# Designing a binder for the N-terminal face of RsmD

The surface covered here is a mixed one: a helix with polar and greasy faces, flexible loops beside it, and a scattering of positive charges around the edge. It belongs to RsmD, the bacterial enzyme that methylates guanine 966 of 16S ribosomal RNA. The binder is a 93-residue miniprotein. All the structures and binding outcomes below are computer predictions; nobody has measured any of them in the lab.

Target sequence, RsmD: MRVISGSARGHKLKAPEGLTTRPTTDRIKESLFNIIAGDLYQCKFLDLFSGSGAMGIEALSRGADKAVFVDKDRKSISIINDNLKATRLDNKAQVLNCDVSTAVSKLKSLNEKFDIIFMDPPYNKGFVESTLTYIAKAGILADDGYIIAEQSQEDSIPQVQGLEVFRIKDYKITKMTFLCNNTNK

Starting binder sequence: MSEEEKKILRKFLAVLKEAAEEDGFEGTFEDFAEALREMGYPDVFLDVIAEKNTYTVRLVDEDDEVLAEIELPRDKKRRFRRLPGLPEKMAKV

The two are predicted to dock like this:
Amino acid sequence: MRVISGSARGHKLKAPEGLTTRPTTDRIKESLFNIIAGDLYQCKFLDLFSGSGAMGIEALSRGADKAVFVDKDRKSISIINDNLKATRLDNKAQVLNCDVSTAVSKLKSLNEKFDIIFMDPPYNKGFVESTLTYIAKAGILADDGYIIAEQSQEDSIPQVQGLEVFRIKDYKITKMTFLCNNTNK
Amino acid sequence: MSEEEKKILRKFLAVLKEAAEEDGFEGTFEDFAEALREMGYPDVFLDVIAEKNTYTVRLVDEDDEVLAEIELPRDKKRRFRRLPGLPEKMAKV
Repeated sequence: MRVISGSARGHKLKAPEGLTTRPTTDRIKESLFNIIAGDLYQCKFLDLFSGSGAMGIEALSRGADKAVFVDKDRKSISIINDNLKATRLDNKAQVLNCDVSTAVSKLKSLNEKFDIIFMDPPYNKGFVESTLTYIAKAGILADDGYIIAEQSQEDSIPQVQGLEVFRIKDYKITKMTFLCNNTNK
Repeated sequence: MSEEEKKILRKFLAVLKEAAEEDGFEGTFEDFAEALREMGYPDVFLDVIAEKNTYTVRLVDEDDEVLAEIELPRDKKRRFRRLPGLPEKMAKV
């Protein structure tokens, strides 16, 4: 997978070995970033279950002010750091080697707010809604921000107190579900 | 890619710019990317950078070579709507 736009355009990223995770192809990444392109300038980006860091790195390359990368897997963390160094984006990045609940708690304690939160949890039941619940309760989503959750086609629409779904983009093999705060509205 | 094809791509970008300047750019760039694939350019990628008041839109090939480029106005307020007639306008190029 390569960086499509911005300061690191054309750079090929290292990826974790194995084929057990849902693939985000270059075409799906292009399509997603075509949708969110207008929101990346100087944004704060959170990349949960980050894997190679491809999403957060693309956001940084396109002008995001900061990106935080979270993954529990040490091999993924090593790959994220290698990719950040190779693209020269490491000075705008924070990398957390922990589970999502721990990461969200830490980010809350730092009073962090994010404009865009991307999540690609393992293809299993319950992780999407549990992660969304952590985010909503911690209050780390900016008021006008949104969450993008990569889901399988079979997954139900998330039902999470404090969040509402406002867009679903169907890519046949996966879907991207967009959620925003439903407070004050 | 031939010089004739690059000229066509530049005209597609001009159509996008005209639409953006008339009504503001309130659709997504994915609508334009889908139209490009339908027009016979499945191996052309969009490279879009947003800045304070502008977008820079580049069409690139699989080797990251820039085939065409244009600058568009940017509105900070988000609205997602379809740009009606965009594929038809592109087909006339």

On the target, the central helix offers Arg27, Glu30, Ser31, Asn34, Ile35 and Ala37. Loops add Arg2, Ile4, Ser5, Gly6, Arg9 and Tyr41, while Arg62 and Lys169 bring more positive charge. The starting binder meets this surface with its second helix, its first strand and several loops. Its Phe29 and Glu30 sit against the target helix, its Glu34 pairs with Lys169, and its Asp64 pairs with Arg2. Its Arg74 side chain hydrogen-bonds to the backbone of Gly38. Each design below changes two binder residues in the working design, meaning the best one so far.

1. The first design combines Phe45→Trp, on strand 1, with Val60→Met, on strand 2. It is expected to be a stronger binder than the starting design, and becomes the working design. Phe45 packed on the target's Arg27 and Glu30; Trp45 packs on Ile4 and Glu30 in a slightly shifted pose. Residue 60 only grazes Arg9 either way. The larger aromatic surface of tryptophan may help, though the two mutations were not separated.

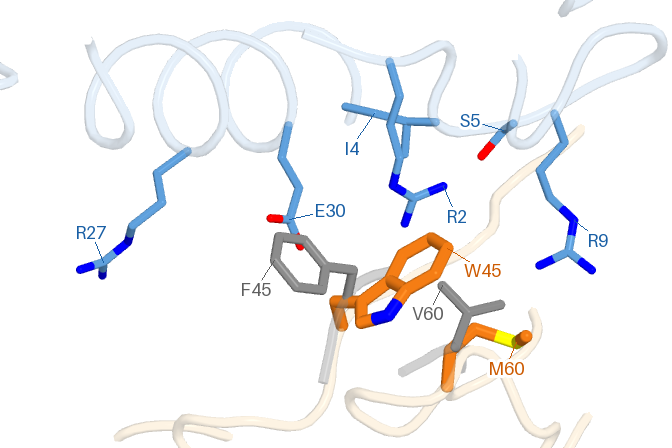
Phe45→Trp and Val60→Met near the target's Arg2, Ile4, Ser5, Arg9, Arg27 and Glu30, with the old side chains in gray, the new ones in orange and the target's residues in blue. Dashes in these pictures mark polar contacts in a single prediction; only those that persist from model to model count as bonds in the text.

2. Next come Phe29→Tyr, on helix 2, and Trp45→Val. The modelled interaction gets much weaker, so the working design stays as it was. Phe29 packed on the target's Asn34 and Ala37, but Tyr29 keeps only Asn34 and loses a backbone hydrogen bond there. Val45 makes only slight contact with Ile4 and Glu30. Valine is much smaller than tryptophan, which probably contributes, but the pose also shifts and the contacts of Asp64 with Arg2 and Arg74 with Gly38 disappear.

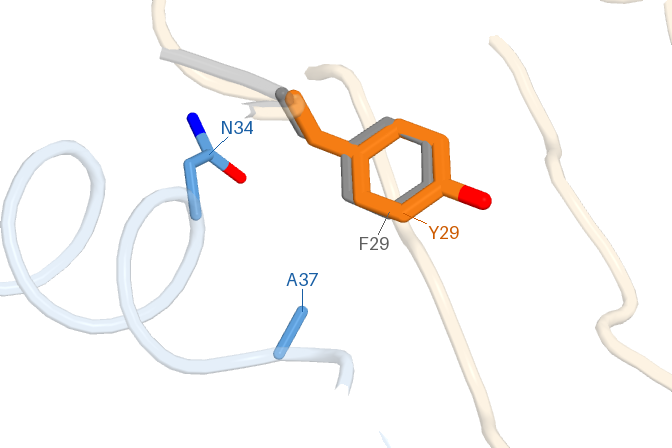
Phe29→Tyr beside the target's Asn34 and Ala37.

3. This design pairs Val48→Ile, on strand 1, with Glu51→Lys, in the loop that follows. It is predicted to bind about as well as the working design, which is kept. Val48 packed on the target's Ala37; Ile48 does the same and reaches Asn34. Residue 51 stays at the fringe of Tyr41 with either side chain. The extra packing is offset by contacts lost from the binder's Phe29 and Glu30, which may be why little changes.

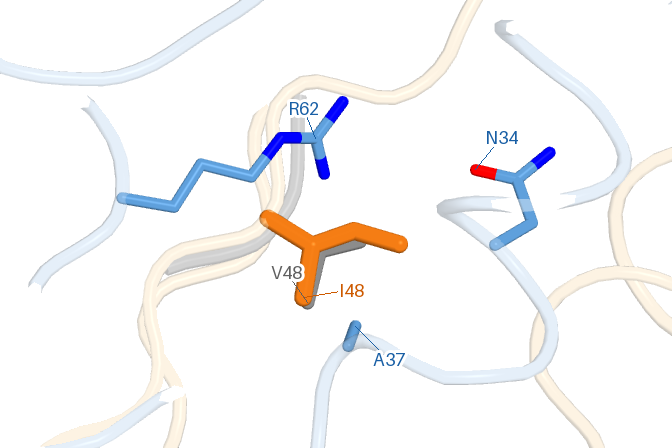
Val48→Ile near the target's Asn34, Ala37 and Arg62.

4. Here Glu30→Lys, on helix 2, joins Arg74→Glu, in a loop near the binder's C-terminal end. The pair is predicted to impair binding, and the working design is unchanged. Glu30 had hydrogen bonds to the target's Ser31 and Asn34 and packed on Ile35, while Arg74 held the backbone of Gly38. Neither replacement makes a steady contact, and the binder settles in a different pose. Losing both sets of polar contacts is a plausible cause.

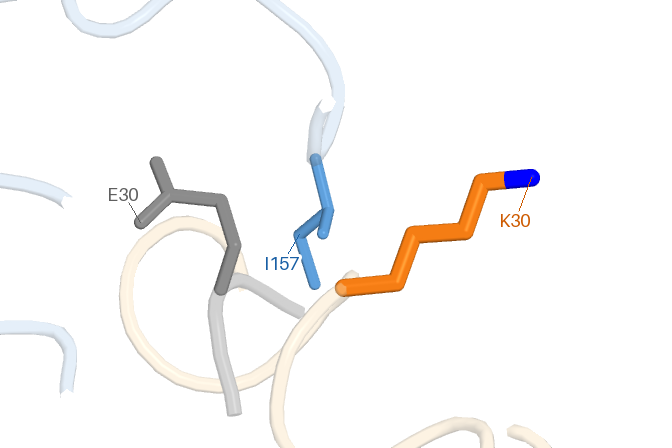
Glu30→Lys near the target's Ile157, with the old binder laid onto the new pose.

5. The mutations are Ala50→Met, on strand 1, and Met60→Arg, on strand 2. By the model, this design is about as likely to bind as the working design, which is carried on. Met50 packs on the target's Gly38 and Tyr41, where Ala50 made only light contact. Arg60 packs on Arg9 but brings two positive charges together. That repulsion, along with the lost contacts of Asp64 with Arg2 and Arg74 with Gly38, may cancel the gain.

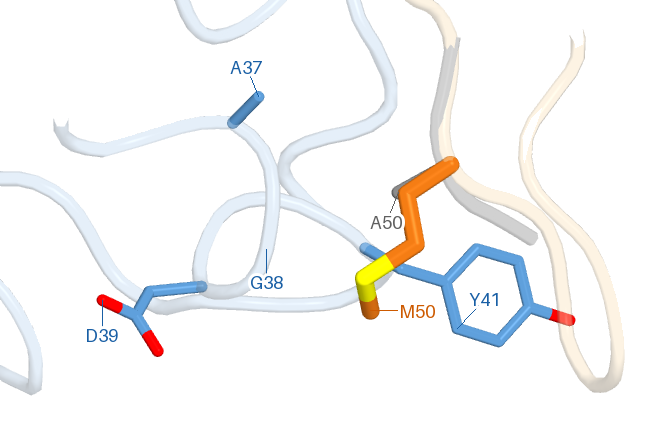
Ala50→Met near the target's Ala37, Gly38, Asp39 and Tyr41.

6. Phe29→Ile, on helix 2, is combined with Phe80→Ile, in the C-terminal loop. Binding is predicted to diminish, and the working design stays in place. Ile29 still packs on the target's Asn34 but gives up Ala37 and the backbone hydrogen bond. Phe80 lay across Ile35, Tyr146, Phe166, Arg167 and Phe178; Ile80 merely brushes Arg167. Isoleucine lacks the broad, flat face of phenylalanine, which may explain the loss despite new backbone hydrogen bonds from strand 1.

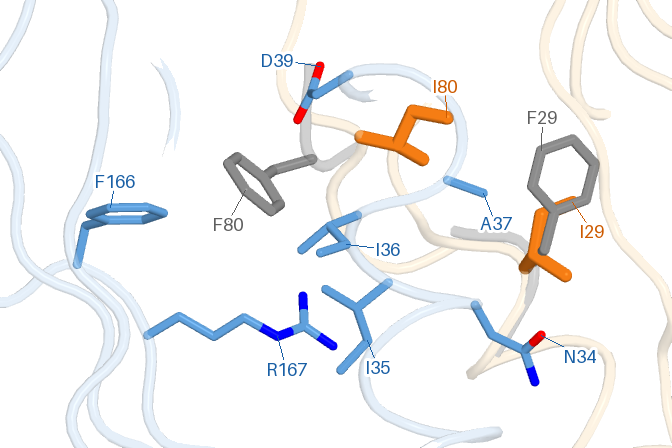
Phe29→Ile and Phe80→Ile near the target's Asn34, Ile35, Ile36, Ala37, Asp39, Phe166 and Arg167.

7. Glu30→Asn comes with Arg79→Lys, in the C-terminal loop. The design is expected to be a weaker binder, so the working design is retained. Asn30 keeps the hydrogen bond to the target's Ser31 and the packing on Ile35, but loses Asn34. Lys79 gives up the salt bridge that Arg79 made with Asp144. The shorter, uncharged asparagine probably reaches less of the helix, though either mutation could be responsible.

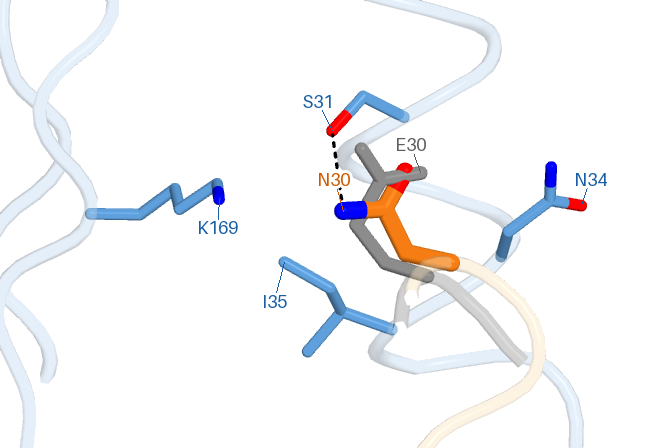
Glu30→Asn near the target's Ser31, Asn34, Ile35 and Lys169.

8. This one carries Leu46→Met, on strand 1, and Arg74→Glu. The model makes it far less likely to bind, and the working design is kept. Met46 gains a backbone hydrogen bond to the target's Glu30, so position 46 shows no obvious local damage. Glu74, however, drops the bond to Gly38, and Phe29 loses its backbone bond to Asn34. Reversing the charge at position 74 may matter, but the contacts do not fully explain so large a drop.

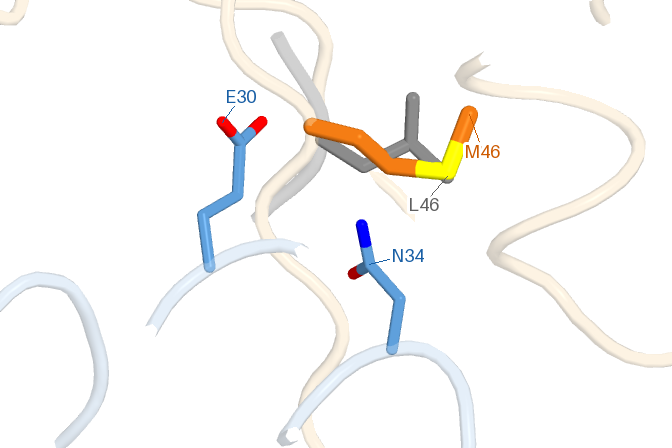
Leu46→Met near the target's Glu30 and Asn34.

9. Asp47→Gly, on strand 1, is paired with Lys52→Glu, in the next loop. Together they are predicted to improve binding, and this becomes the working design. Asp47 had a hydrogen bond to the target's Ser5, whereas Gly47 barely meets Ser5 and Arg62. Glu52 packs on Tyr41 just as Lys52 did. Trp45 now also packs on Arg2 and Asp26, and Val44 gains a backbone hydrogen bond to Arg27. A negative charge at 52 may suit the largely basic surroundings, but the credit cannot be divided.

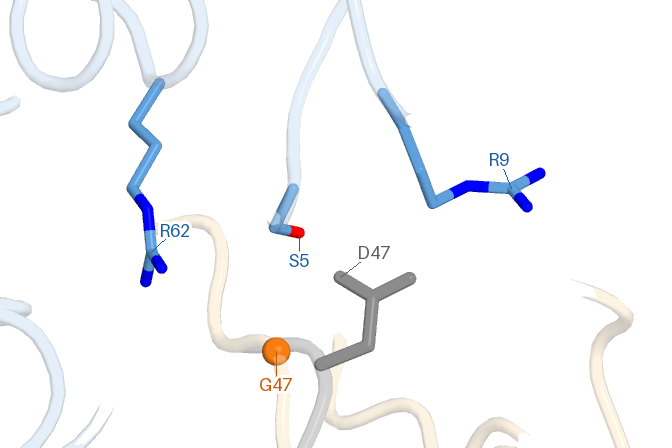
Asp47→Gly near the target's Ser5, Arg9 and Arg62.

10. Glu30→Pro and Arg74→Glu are made in the new working design. The modelled interaction gets much weaker, and nothing is carried forward. In the working design Glu30 hydrogen-bonds to the target's Ser31 and Asn34, and Arg74 to the backbone of Gly38. The prediction does not settle on a reliable arrangement for this variant, so its contacts cannot be read. Proline tends to disrupt helices, which could be part of the trouble at position 30.

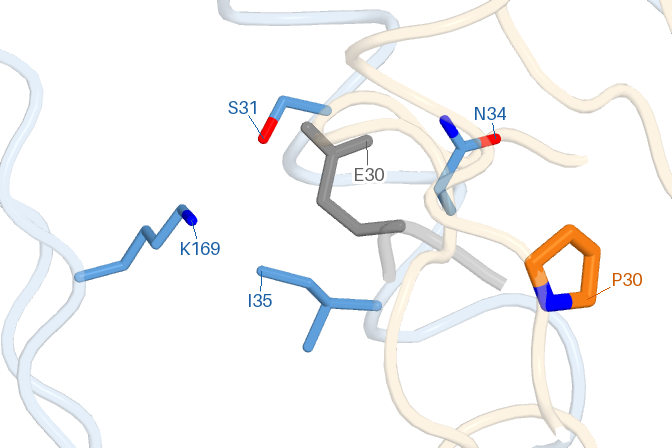
Glu30→Pro near the target's Ser31, Asn34, Ile35 and Lys169, with the variant laid onto the earlier design's pose.

11. Glu34→Ala, on helix 2, is joined by Arg74→Lys. This pair is predicted to impair binding severely, leaving the working design as it was. Glu34 formed a salt bridge with the target's Lys169, which alanine, having no charge, cannot make. Lys74 keeps the positive charge of Arg74. Again the model gives no dependable placement, so the share of each mutation remains open.

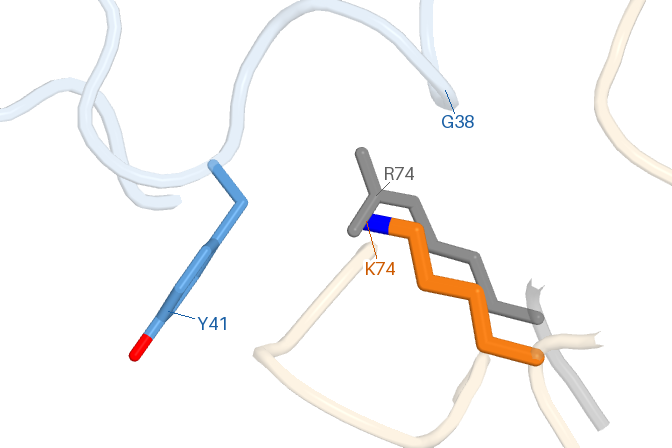
Arg74→Lys near the target's Gly38 and Tyr41.

12. Pro42→Tyr, in the loop before strand 1, goes with Glu51→Met. Predicted binding is essentially level with the working design, which continues. Tyr42 retains the backbone hydrogen bond to the target's Arg27 that Pro42 made. Met51 touches Tyr41 more lightly than Glu51 did. Because the bond at 42 comes from the backbone, it may tolerate a change of side chain.

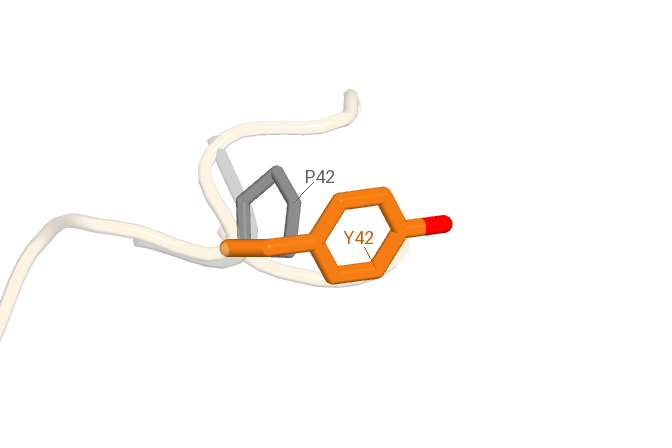
Pro42→Tyr, with no target residue close enough to be drawn.

13. Val44→Asp, just before strand 1, is combined with Ile49→Glu, within it. The result is expected to be a much weaker binder, and the working design is not replaced. Val44 gave a backbone hydrogen bond to the target's Arg27, while Ile49 packed on Ser5, Gly6 and Arg62. No trustworthy pose emerges for the variant. Putting a charge where a greasy side chain packed is a likely problem at 49, but Asp44 may contribute too.

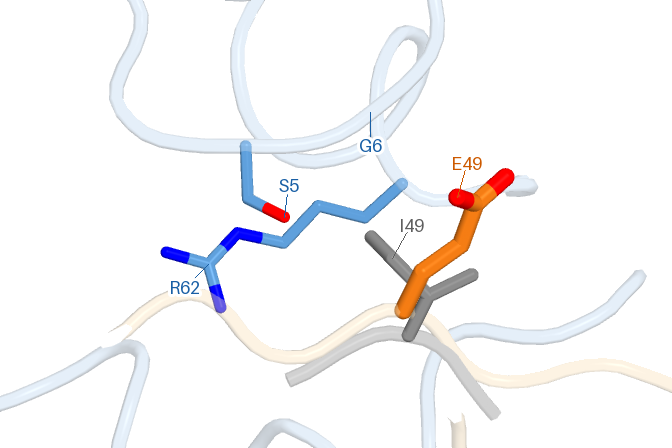
Ile49→Glu near the target's Ser5, Gly6 and Arg62.

14. Tyr55→Phe, on strand 2, comes with Arg74→Leu. The model predicts weaker binding, and the working design is held. Phe55 packs on the target's Gly38 as Tyr55 did. Leu74 loses the hydrogen bond to the Gly38 backbone and only skims Tyr41, while Ile49 lets go of Ser5 and Arg62. Leucine's inability to hydrogen-bond through its side chain is a reasonable suspect.

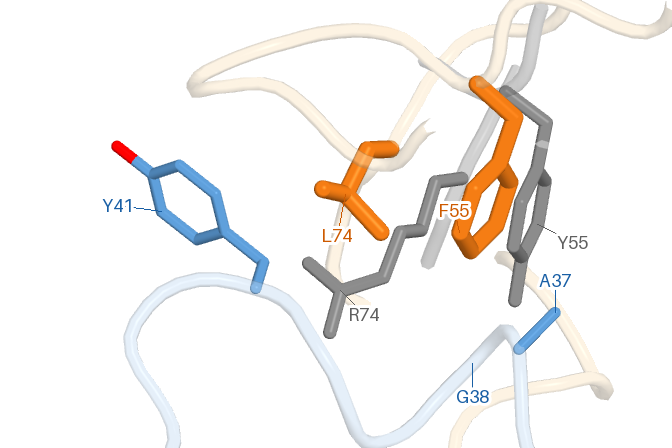
Tyr55→Phe and Arg74→Leu near the target's Ala37, Gly38 and Tyr41.

15. Thr28→Leu, in the loop leading into helix 2, is paired with Trp45→Asp. Binding is predicted to fall sharply, so the working design remains. Trp45 packed on the target's Arg2, Ile4, Asp26, Arg27 and Glu30. Asp45 forms salt bridges with Arg2 and Arg27, but sits near the like-charged Glu30. Leu28 also loses Thr28's contact with Ile35. The new charge pairs apparently do not make up for the lost aromatic packing.

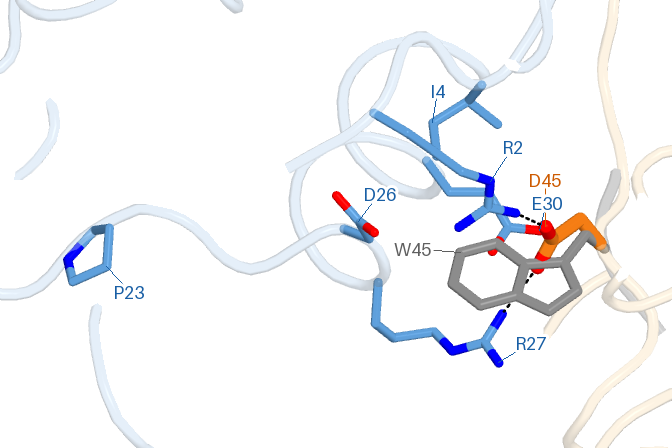
Trp45→Asp near the target's Arg2, Ile4, Pro23, Asp26, Arg27 and Glu30.

16. The changes are Thr28→Ser and Met60→Val. This design is less likely to bind, by the model, and the working design stands. Thr28 packed on the target's Ile35, and Ser28 has no steady contact. Met60 packed on Arg9, which Val60 scarcely meets. Both new side chains are smaller, so a modest loss of packing at two places could account for the result.

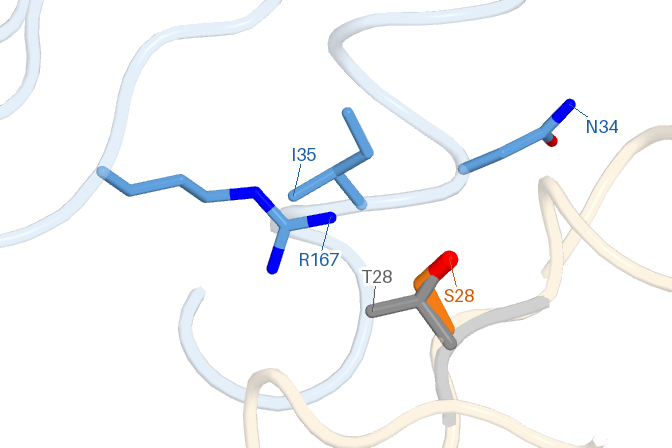
Thr28→Ser near the target's Asn34, Ile35 and Arg167.

17. Val44→Phe is made together with Asp64→Glu, in a loop on the far side of strand 2. The two are predicted to diminish binding, and the working design is kept. Phe44 preserves the backbone hydrogen bond to the target's Arg27. Glu64 preserves both the salt bridge with Arg2 and the backbone bond to Arg9, losing only its packing on Gly10. These contacts leave the weaker prediction largely unexplained.

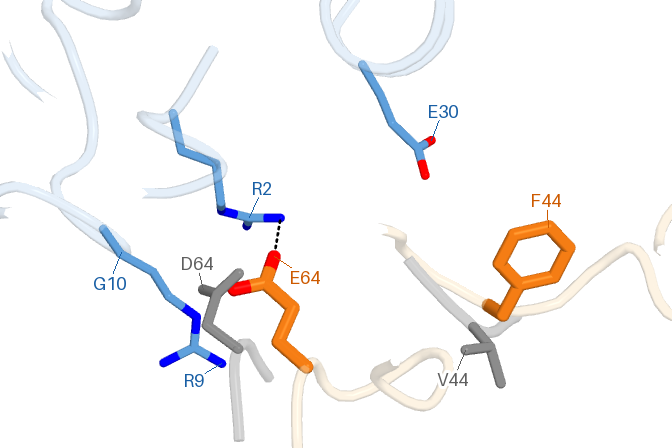
Val44→Phe and Asp64→Glu near the target's Arg2, Arg9, Gly10 and Glu30.

18. Glu51→Trp is combined with Asp64→His. The modelled interaction becomes much weaker, and the working design does not change. Trp51 touches the target's Tyr41 less than Glu51 did. His64 gives up the salt bridge with Arg2 and the backbone bond to Arg9, the pose shifts, and Trp45 loses Arg2 and Ile4. Removing a negative charge that faced an arginine is a probable factor.

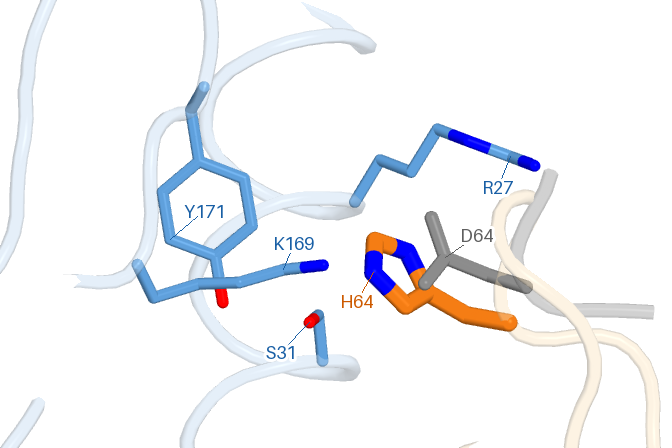
Asp64→His near the target's Arg27, Ser31, Lys169 and Tyr171, with the old binder laid onto the new pose.

The best design overall is therefore the one from paragraph 9, which carries Phe45→Trp, Val60→Met, Asp47→Gly and Lys52→Glu. It is predicted to bind far better than the starting design.

Final binder sequence: MSEEEKKILRKFLAVLKEAAEEDGFEGTFEDFAEALREMGYPDVWLGVIAEENTYTVRLMDEDDEVLAEIELPRDKKRRFRRLPGLPEKMAKV

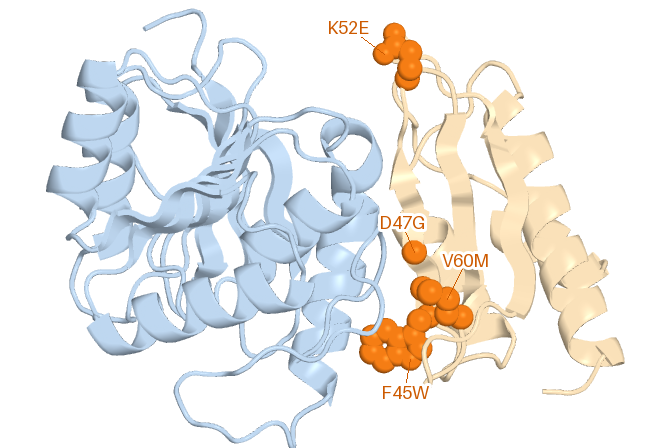
The whole final complex, with the target in pale blue, the binder in pale orange and the side chains that differ from the start as orange spheres.

What does this target want from a binder? The predictions favor a broad aromatic at position 45, where tryptophan spans Arg2, Ile4, Asp26, Arg27 and Glu30 of the target. Valine and aspartate there both came with large predicted losses. On helix 2, they favor phenylalanine at 29 and glutamate at 30, facing the target's helix. Lysine, asparagine and proline at 30 all came with weaker predicted binding, as did tyrosine and isoleucine at 29.

Around the basic edge, acidic residues look useful: Glu34 for Lys169 and Asp64 for Arg2. Keeping the charge at 64 is not enough by itself, since glutamate also fared worse. Arg74, reaching the backbone of Gly38, looks worth keeping, because glutamate, lysine and leucine all came with losses. Yet design 5 lost the contacts of both Asp64 and Arg74 with little predicted cost, so neither contact seems strictly essential. Thr28 and Ile49 favor their present packing, and Met60 looks better than valine, with arginine about level.

Positions 42, 48 and 50 appear more forgiving, as does 51 toward lysine and methionine. The main things to avoid are a charge in place of the packing at 45 or 49, proline in helix 2, and small side chains where broad contact is needed. Since every design changed two residues at once, these are leanings, not proofs about single positions.